Side-chain swaps in a minibinder against a Sphingomonas DUF3617 protein

The target was a DUF3617 domain-containing protein from Sphingomonas.

Target sequence: MSPQSARPLFAAPLLLLAGAAPAPPLSPGAWRFTNTPVSATLDGRVLHDLPVGEITSETTCLTPEMAMQPAAWLARDLVHDCTLDQTSVAAGRVAITGHCPPQGAAFPPGRLTIAGTYTAGSYDLTFTTVSPDENGTMGFNGRMTGSLTGPCKPGE

Starting minibinder: MNYEEMLEKIKDPKLTEEELVGLLDMVIEEYEKYPDNGLYTNEEYKELRKLIFEREVELVKEEKK

A model of the two together, with the target as the first chain:
Amino acid sequence: MSPQSARPLFAAPLLLLAGAAPAPPLSPGAWRFTNTPVSATLDGRVLHDLPVGEITSETTCLTPEMAMQPAAWLARDLVHDCTLDQTSVAAGRVAITGHCPPQGAAFPPGRLTIAGTYTAGSYDLTFTTVSPDENGTMGFNGRMTGSLTGPCKPGE
Amino acid sequence: MNYEEMLEKIKDPKLTEEELVGLLDMVIEEYEKYPDNGLYTNEEYKELRKLIFEREVELVKEEKK
Repeated sequence: MSPQSARPLFAAPLLLLAGAAPAPPLSPGAWRFTNTPVSATLDGRVLHDLPVGEITSETTCLTPEMAMQPAAWLARDLVHDCTLDQTSVAAGRVAITGHCPPQGAAFPPGRLTIAGTYTAGSYDLTFTTVSPDENGTMGFNGRMTGSLTGPCKPGE
Repeated sequence: MNYEEMLEKIKDPKLTEEELVGLLDMVIEEYEKYPDNGLYTNEEYKELRKLIFEREVELVKEEKK
């Protein structure tokens, strides 16, 4: 029994390592999110149609691995090829900027901004793109909301 | 109004922005009411929505001149 006293010291470091993981800003799990197009503008004038059209809602799994990259996860669906330039997801606030390639014929290359608030289980953000060219500046903005609904289902 | 007739209306050089909004409403109403058996296929609907948006951009730019 005395030789086993050294084993508790060995086991204690392993237990401490298992408990050391930091909490990500957005909790892993199943998220229901809604993207709401708000307006498209040309030189600040609100246009009658929107190139994306409608409100979309979806459920997706935020894995622990993806939760360690919260800015990339939040920007995942807006523009497929945007490059994120500056990112901050901390202290209950989101601030993301990036640059994007052209989006169809109507949107020249542009700048992306995502900003708003979050908790471990919710977010409420706005996104804005600004795409200047020789024919005027196209703008697009929308709202991104999400909420944690529970654990991910197997195979999600 | 079928797809080809709508294309002609959108491209009309005399088209006003008010008339374009009327065309947009017609296209949306037709497609939403009859998505499977209406005047427009899904591909035609998407193309019309794109062209109407681009036409509005043109009309707004022309007003600025």

All structures, and every verdict on whether a swap helped, hurt or left binding alone, were computed rather than measured.

1. E32P put proline in the binder's second helix, replacing a glutamate that had no steady contact with the target. The swap appeared to have little effect on predicted binding, and the starting design remained the incumbent. P32 made no lasting contact either. Elsewhere, binder Y45 gained a hydrogen bond to target E54, and binder R49 reached target E54 and the L50 backbone, but these additions brought no clear benefit.

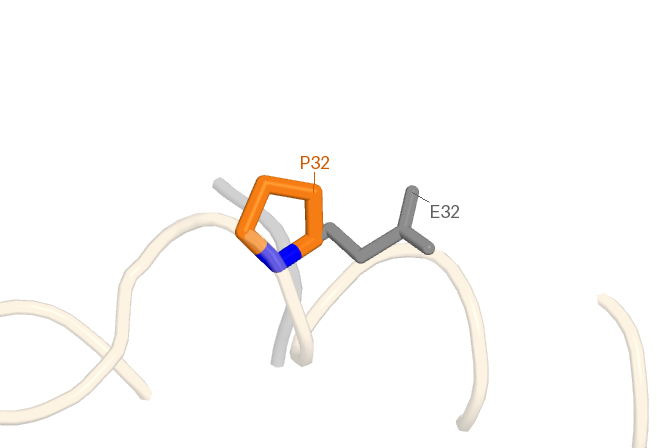
E32P with the old binder laid onto the new pose, the old side chain gray and the new one orange; target residues, blue in the close-ups, are too distant to be drawn here. Throughout, dashed lines are the polar contacts of just the one model drawn; the description keeps to bonds found in a majority of the models.

2. L59I exchanged a leucine in the binder's third helix, also without a steady target contact, for its isomer. Introduced into this binder, it greatly improved predicted binding, and the variant became the incumbent. I59 likewise stayed clear of the target, so the contacts did not explain the gain. Moving the branch closer to the backbone may have altered how the helix sat within the binder.

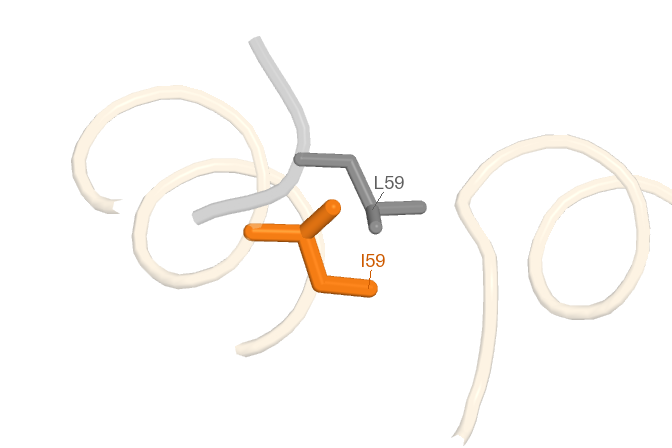
L59I, with no target residue close enough to be drawn.

3. F53W enlarged a third-helix ring that nestled among target A40, L47, D49, L50, P51, A106, F107 and M138. Modelled with the target, the variant was seemingly a far weaker binder and was dropped. It could not be placed reliably, leaving its contacts unknown. A plausible reading was that this largely hydrophobic pocket fitted phenylalanine closely and could not accommodate an indole.

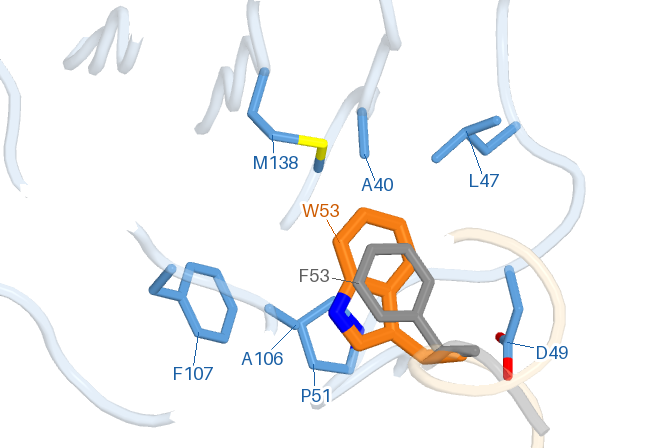
F53W beside target A40, L47, D49, P51, A106, F107 and M138.

4. Y31H replaced a second-helix tyrosine that did not consistently touch the target. The predicted affinity roughly equalled that of the incumbent, which was kept. H31 also lay away from the interface, probably leaving the target indifferent to which ring occupied the position.

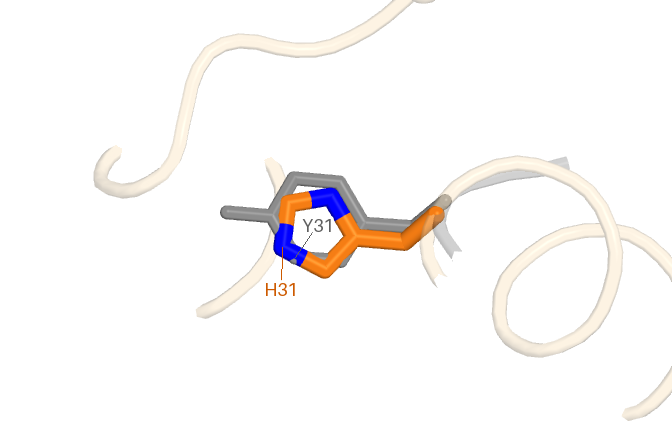
Y31H, with no target residue near enough to appear.

5. F53V put a small, branched side chain in place of the binder's phenylalanine in the pocket around target L47, F107 and M138. The swap appeared to impair predicted binding severely and was discarded. No trustworthy bound arrangement emerged. Valine was presumably too short to fill the space, and together with the tryptophan result this suggested that size and shape mattered here as well as hydrophobicity.

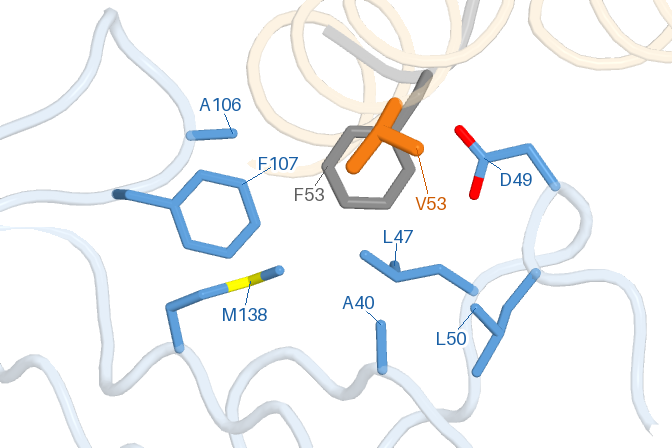
F53V beside target A40, L47, D49, L50, A106, F107 and M138.

6. E56Y replaced a third-helix glutamate that rested against target L47 and H48 and hydrogen-bonded to both the backbone and side chain of H48. In this binder, the swap sharply weakened predicted binding, so the incumbent stood. The model gave no dependable pose. A compact carboxylate can accept hydrogen bonds through both oxygens, an arrangement that a bulky phenol probably could not reproduce.

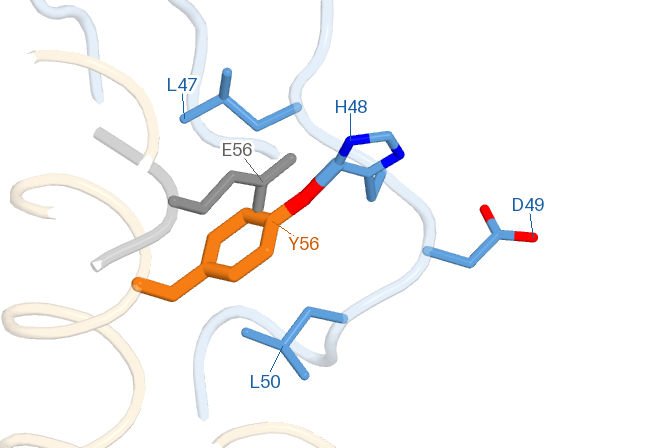
E56Y beside target L47, H48, D49 and L50.

7. V60L lengthened a third-helix side chain that lay against target L42 and R45. The modelled variant was seemingly a stronger binder and became the incumbent, now carrying L59I+V60L. L60 kept the same partners, while binder F53 lost touch with target L50 and binder E63 lost its salt bridge to target R45. The contacts alone did not account for the gain, though leucine may have fitted more snugly against L42 and the aliphatic stem of R45, and it generally suits helices better than valine.

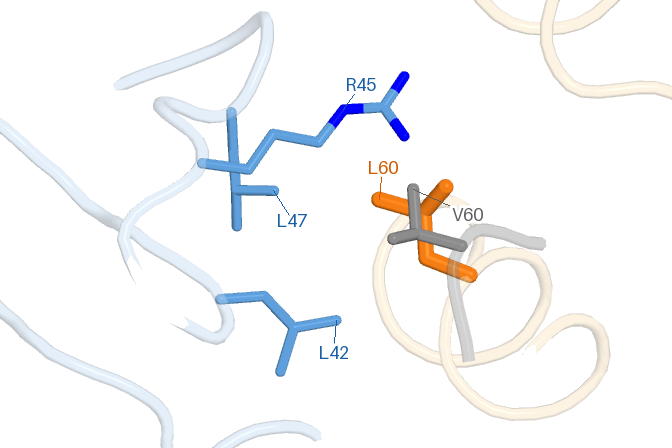
V60L beside target L42, R45 and L47.

8. K61W replaced a third-helix lysine that touched target L42 and N135 and formed a salt bridge with target D133. The predicted affinity trailed the incumbent's by a wide margin, and the swap was rejected. W61 retained L42 and N135 and reached target A106, but the salt bridge was gone. Binder F53 lost A106, and binder E54 lost its packing and backbone hydrogen bond with target A105. The neutral ring probably both sacrificed a useful charge and crowded the neighbouring target loop.

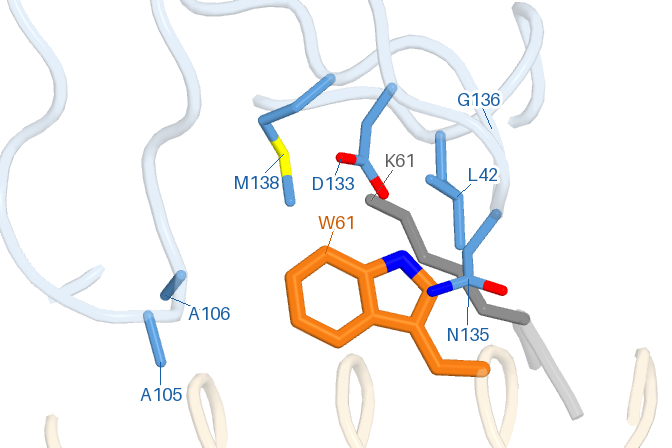
K61W beside target L42, A105, A106, D133, N135, G136 and M138.

9. E56K reversed the charge of the binder glutamate that hydrogen-bonded to target H48 and leaned on L47. It appeared to impair predicted binding heavily and was not kept. The complex was too uncertain for contacts to be assigned. Lysine donates hydrogen bonds where glutamate accepts them, so it was probably a poor partner for the NH groups of H48.

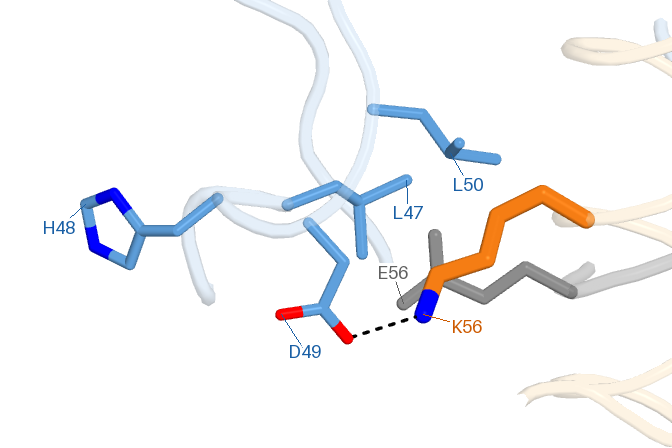
E56K beside target L47, H48, D49 and L50.

10. V21H placed a polar ring in the binder's second helix, where valine had packed against target H48. Once introduced, it lowered predicted binding, and the incumbent was retained. H21 still touched H48, but binder E56 lost its hydrogen bonds to that residue and its contact with target L47. The larger side chain seemed to have preserved its own contact at the expense of a neighbour's more valuable ones.

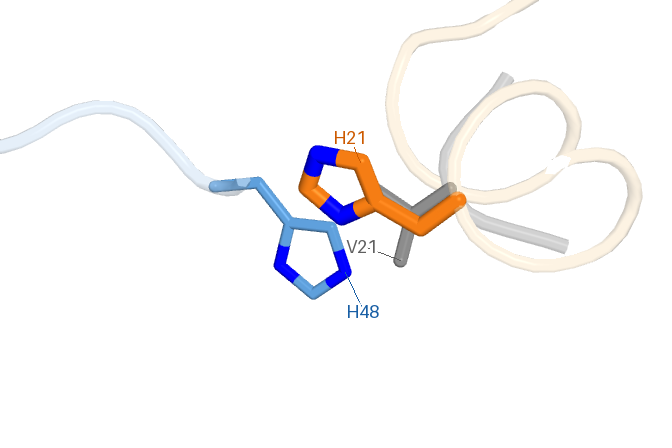
V21H beside target H48.

11. K61A cut back to a methyl group the binder lysine that paired with target D133 and touched L42 and N135. In the modelled complex, the variant was seemingly a weaker binder and was set aside. A61 touched only N135. Binder F53 traded target A106 and F107 for F140, binder V57 picked up N135, and binder E54 lost its hydrogen bond to target A105. Since a small residue also fell short, bulk alone was unlikely to explain the tryptophan result; lysine's reach and charge probably mattered.

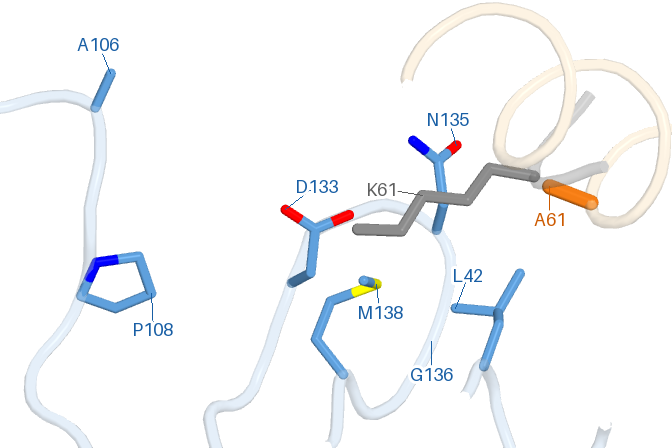
K61A beside target L42, A106, P108, D133, N135, G136 and M138.

12. V57L extended a third-helix valine that sat against target A106 and M138. Its computed affinity fell far below that of the incumbent, which stayed. L57 kept M138 but exchanged A106 for target L42 and L47, and binder E54 lost its hold on target A105. The added length may have eased the helix away from the A105 loop. The same valine-to-leucine swap had been favored at position 60, illustrating how much depends on the local space.

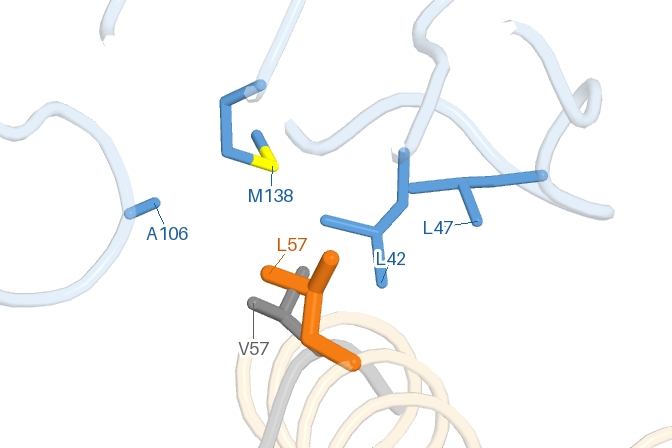
V57L beside target L42, L47, A106 and M138.

13. K61H substituted an imidazole for the binder lysine lying against target L42 and N135 and paired with D133. The swap appeared to reduce predicted binding greatly and was dropped. H61 kept L42 and N135 but formed no salt bridge. Once again, binder F53 lost target A106 and binder E54 lost its hydrogen bond to target A105. Histidine, shorter and mostly uncharged at neutral pH, probably could not stand in for a long cation.

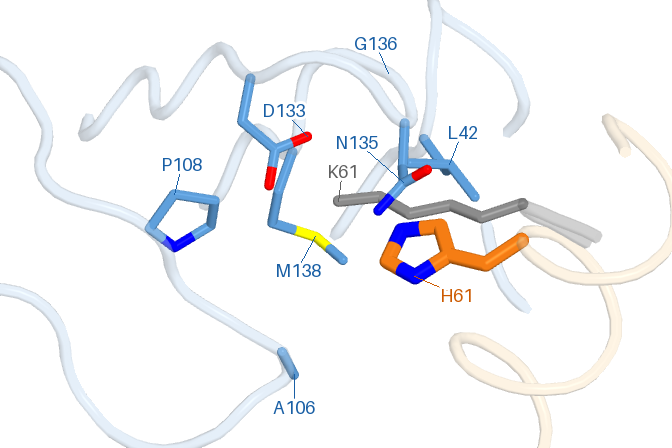
K61H beside target L42, A106, P108, D133, N135, G136 and M138.

14. R49H replaced a third-helix arginine that formed a salt bridge with target D49. When introduced, it left predicted binding about the same, and the incumbent was unchanged. H49 packed against D49 and hydrogen-bonded to it. A neutral hydrogen-bonding partner thus seemed sufficient at this position, in contrast to position 61.

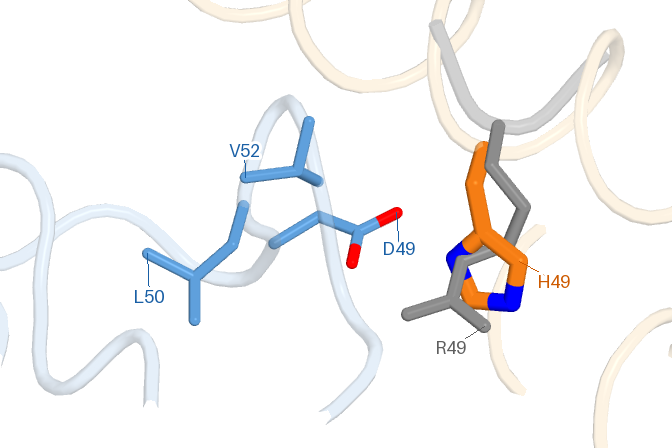
R49H beside target D49, L50 and V52.

15. K61R put a guanidinium group in place of the amine on the binder side chain that met target L42, D133 and N135. The modelled variant was seemingly a stronger binder and took over as the incumbent, carrying L59I+V60L+K61R. R61 preserved the salt bridge and the earlier packing, and it added packing against D133 and hydrogen bonds to the backbones of target A106 and G136. Binder F53 also regained target L50. Arginine likely helped by keeping the charge while offering enough donors to link the two target loops.

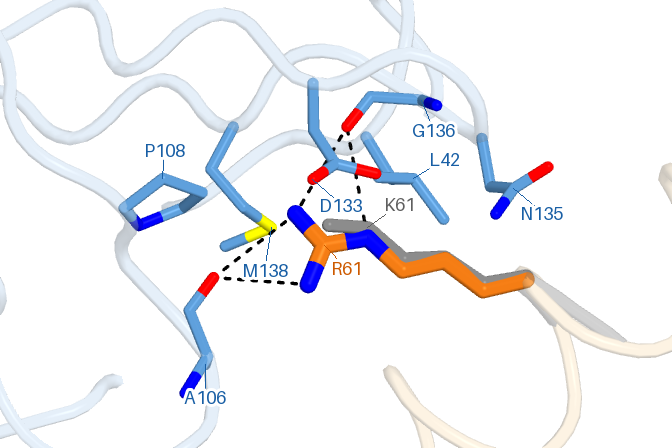
K61R beside target L42, A106, P108, D133, N135, G136 and M138.

16. R49E reversed the charge of the binder arginine paired with target D49. The predicted affinity lagged far behind the incumbent's, and the swap was discarded. E49 touched target P51 instead of D49. Binder E56 gained a hydrogen bond to the D49 backbone but came close to its like charge, while binder L24, F53 and R61 lost contact with target H48, P51 and L42, respectively. Given that histidine had been tolerated, repulsion from D49 was a likelier cause than the missing salt bridge alone.

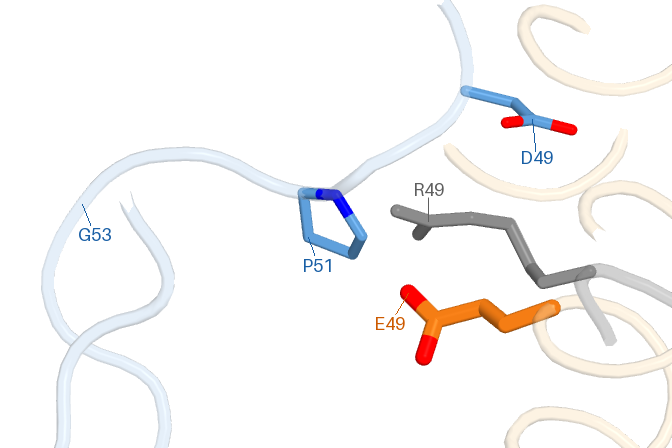
R49E beside target D49, P51 and G53.

17. E56Q converted to an amide the binder carboxylate that lay against target L47 and H48 and hydrogen-bonded to the H48 backbone and side chain. It appeared to impair predicted binding substantially and was not adopted. Q56 kept the packing and the backbone bond but lost the bond to the histidine side chain; a new salt bridge between binder R49 and target E54 did not compensate. With even this close mimic falling short, the carboxylate itself seemed important.

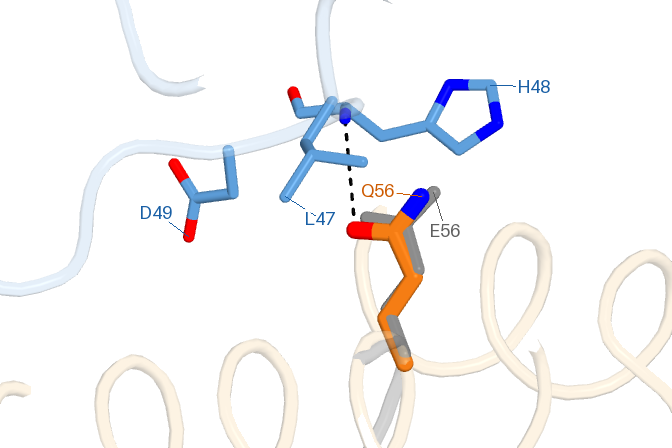
E56Q beside target L47, H48 and D49.

The best design overall was L59I+V60L+K61R, which had a confidently modelled interface and was predicted to bind far better than the starting minibinder.

Final sequence: MNYEEMLEKIKDPKLTEEELVGLLDMVIEEYEKYPDNGLYTNEEYKELRKLIFEREVEILREEKK

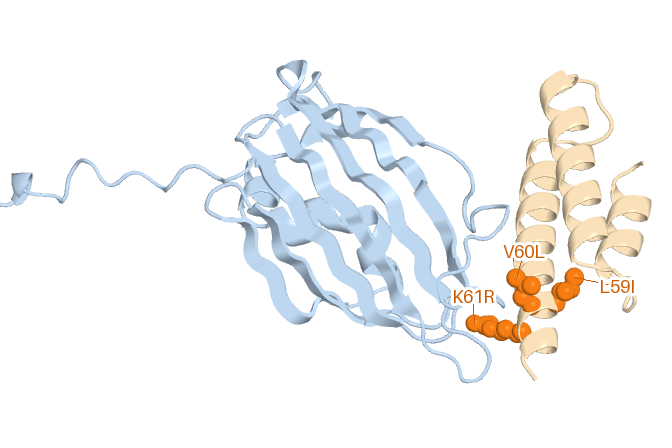
The whole final complex, with the target pale blue, the binder pale orange and the side chains that differ from the start shown as orange spheres.

The predictions favored an interface carried mainly by the binder's third helix. They called for phenylalanine at 53 in the pocket around target L47, F107 and M138, glutamate at 56 to hydrogen-bond with target H48, and compact valine at 57 against target A106 and M138. Leucine was preferred at 60, beside target L42 and R45, and arginine at 61, where it paired with target D133 and reached the backbones of the surrounding loops. Isoleucine at 59 was strongly favored for reasons the contacts left unexplained.

At the margins, the models preferred binder V21 to histidine beside target H48 and accepted either arginine or histidine at binder position 49, facing target D49. Binder E17 and K64 formed salt bridges with target R45 and D43, though neither was varied. The predictions argued against resizing the binder's F53, enlarging V21 or V57, replacing the carboxylate at 56, removing the long cation at 61, or placing an acid opposite target D49.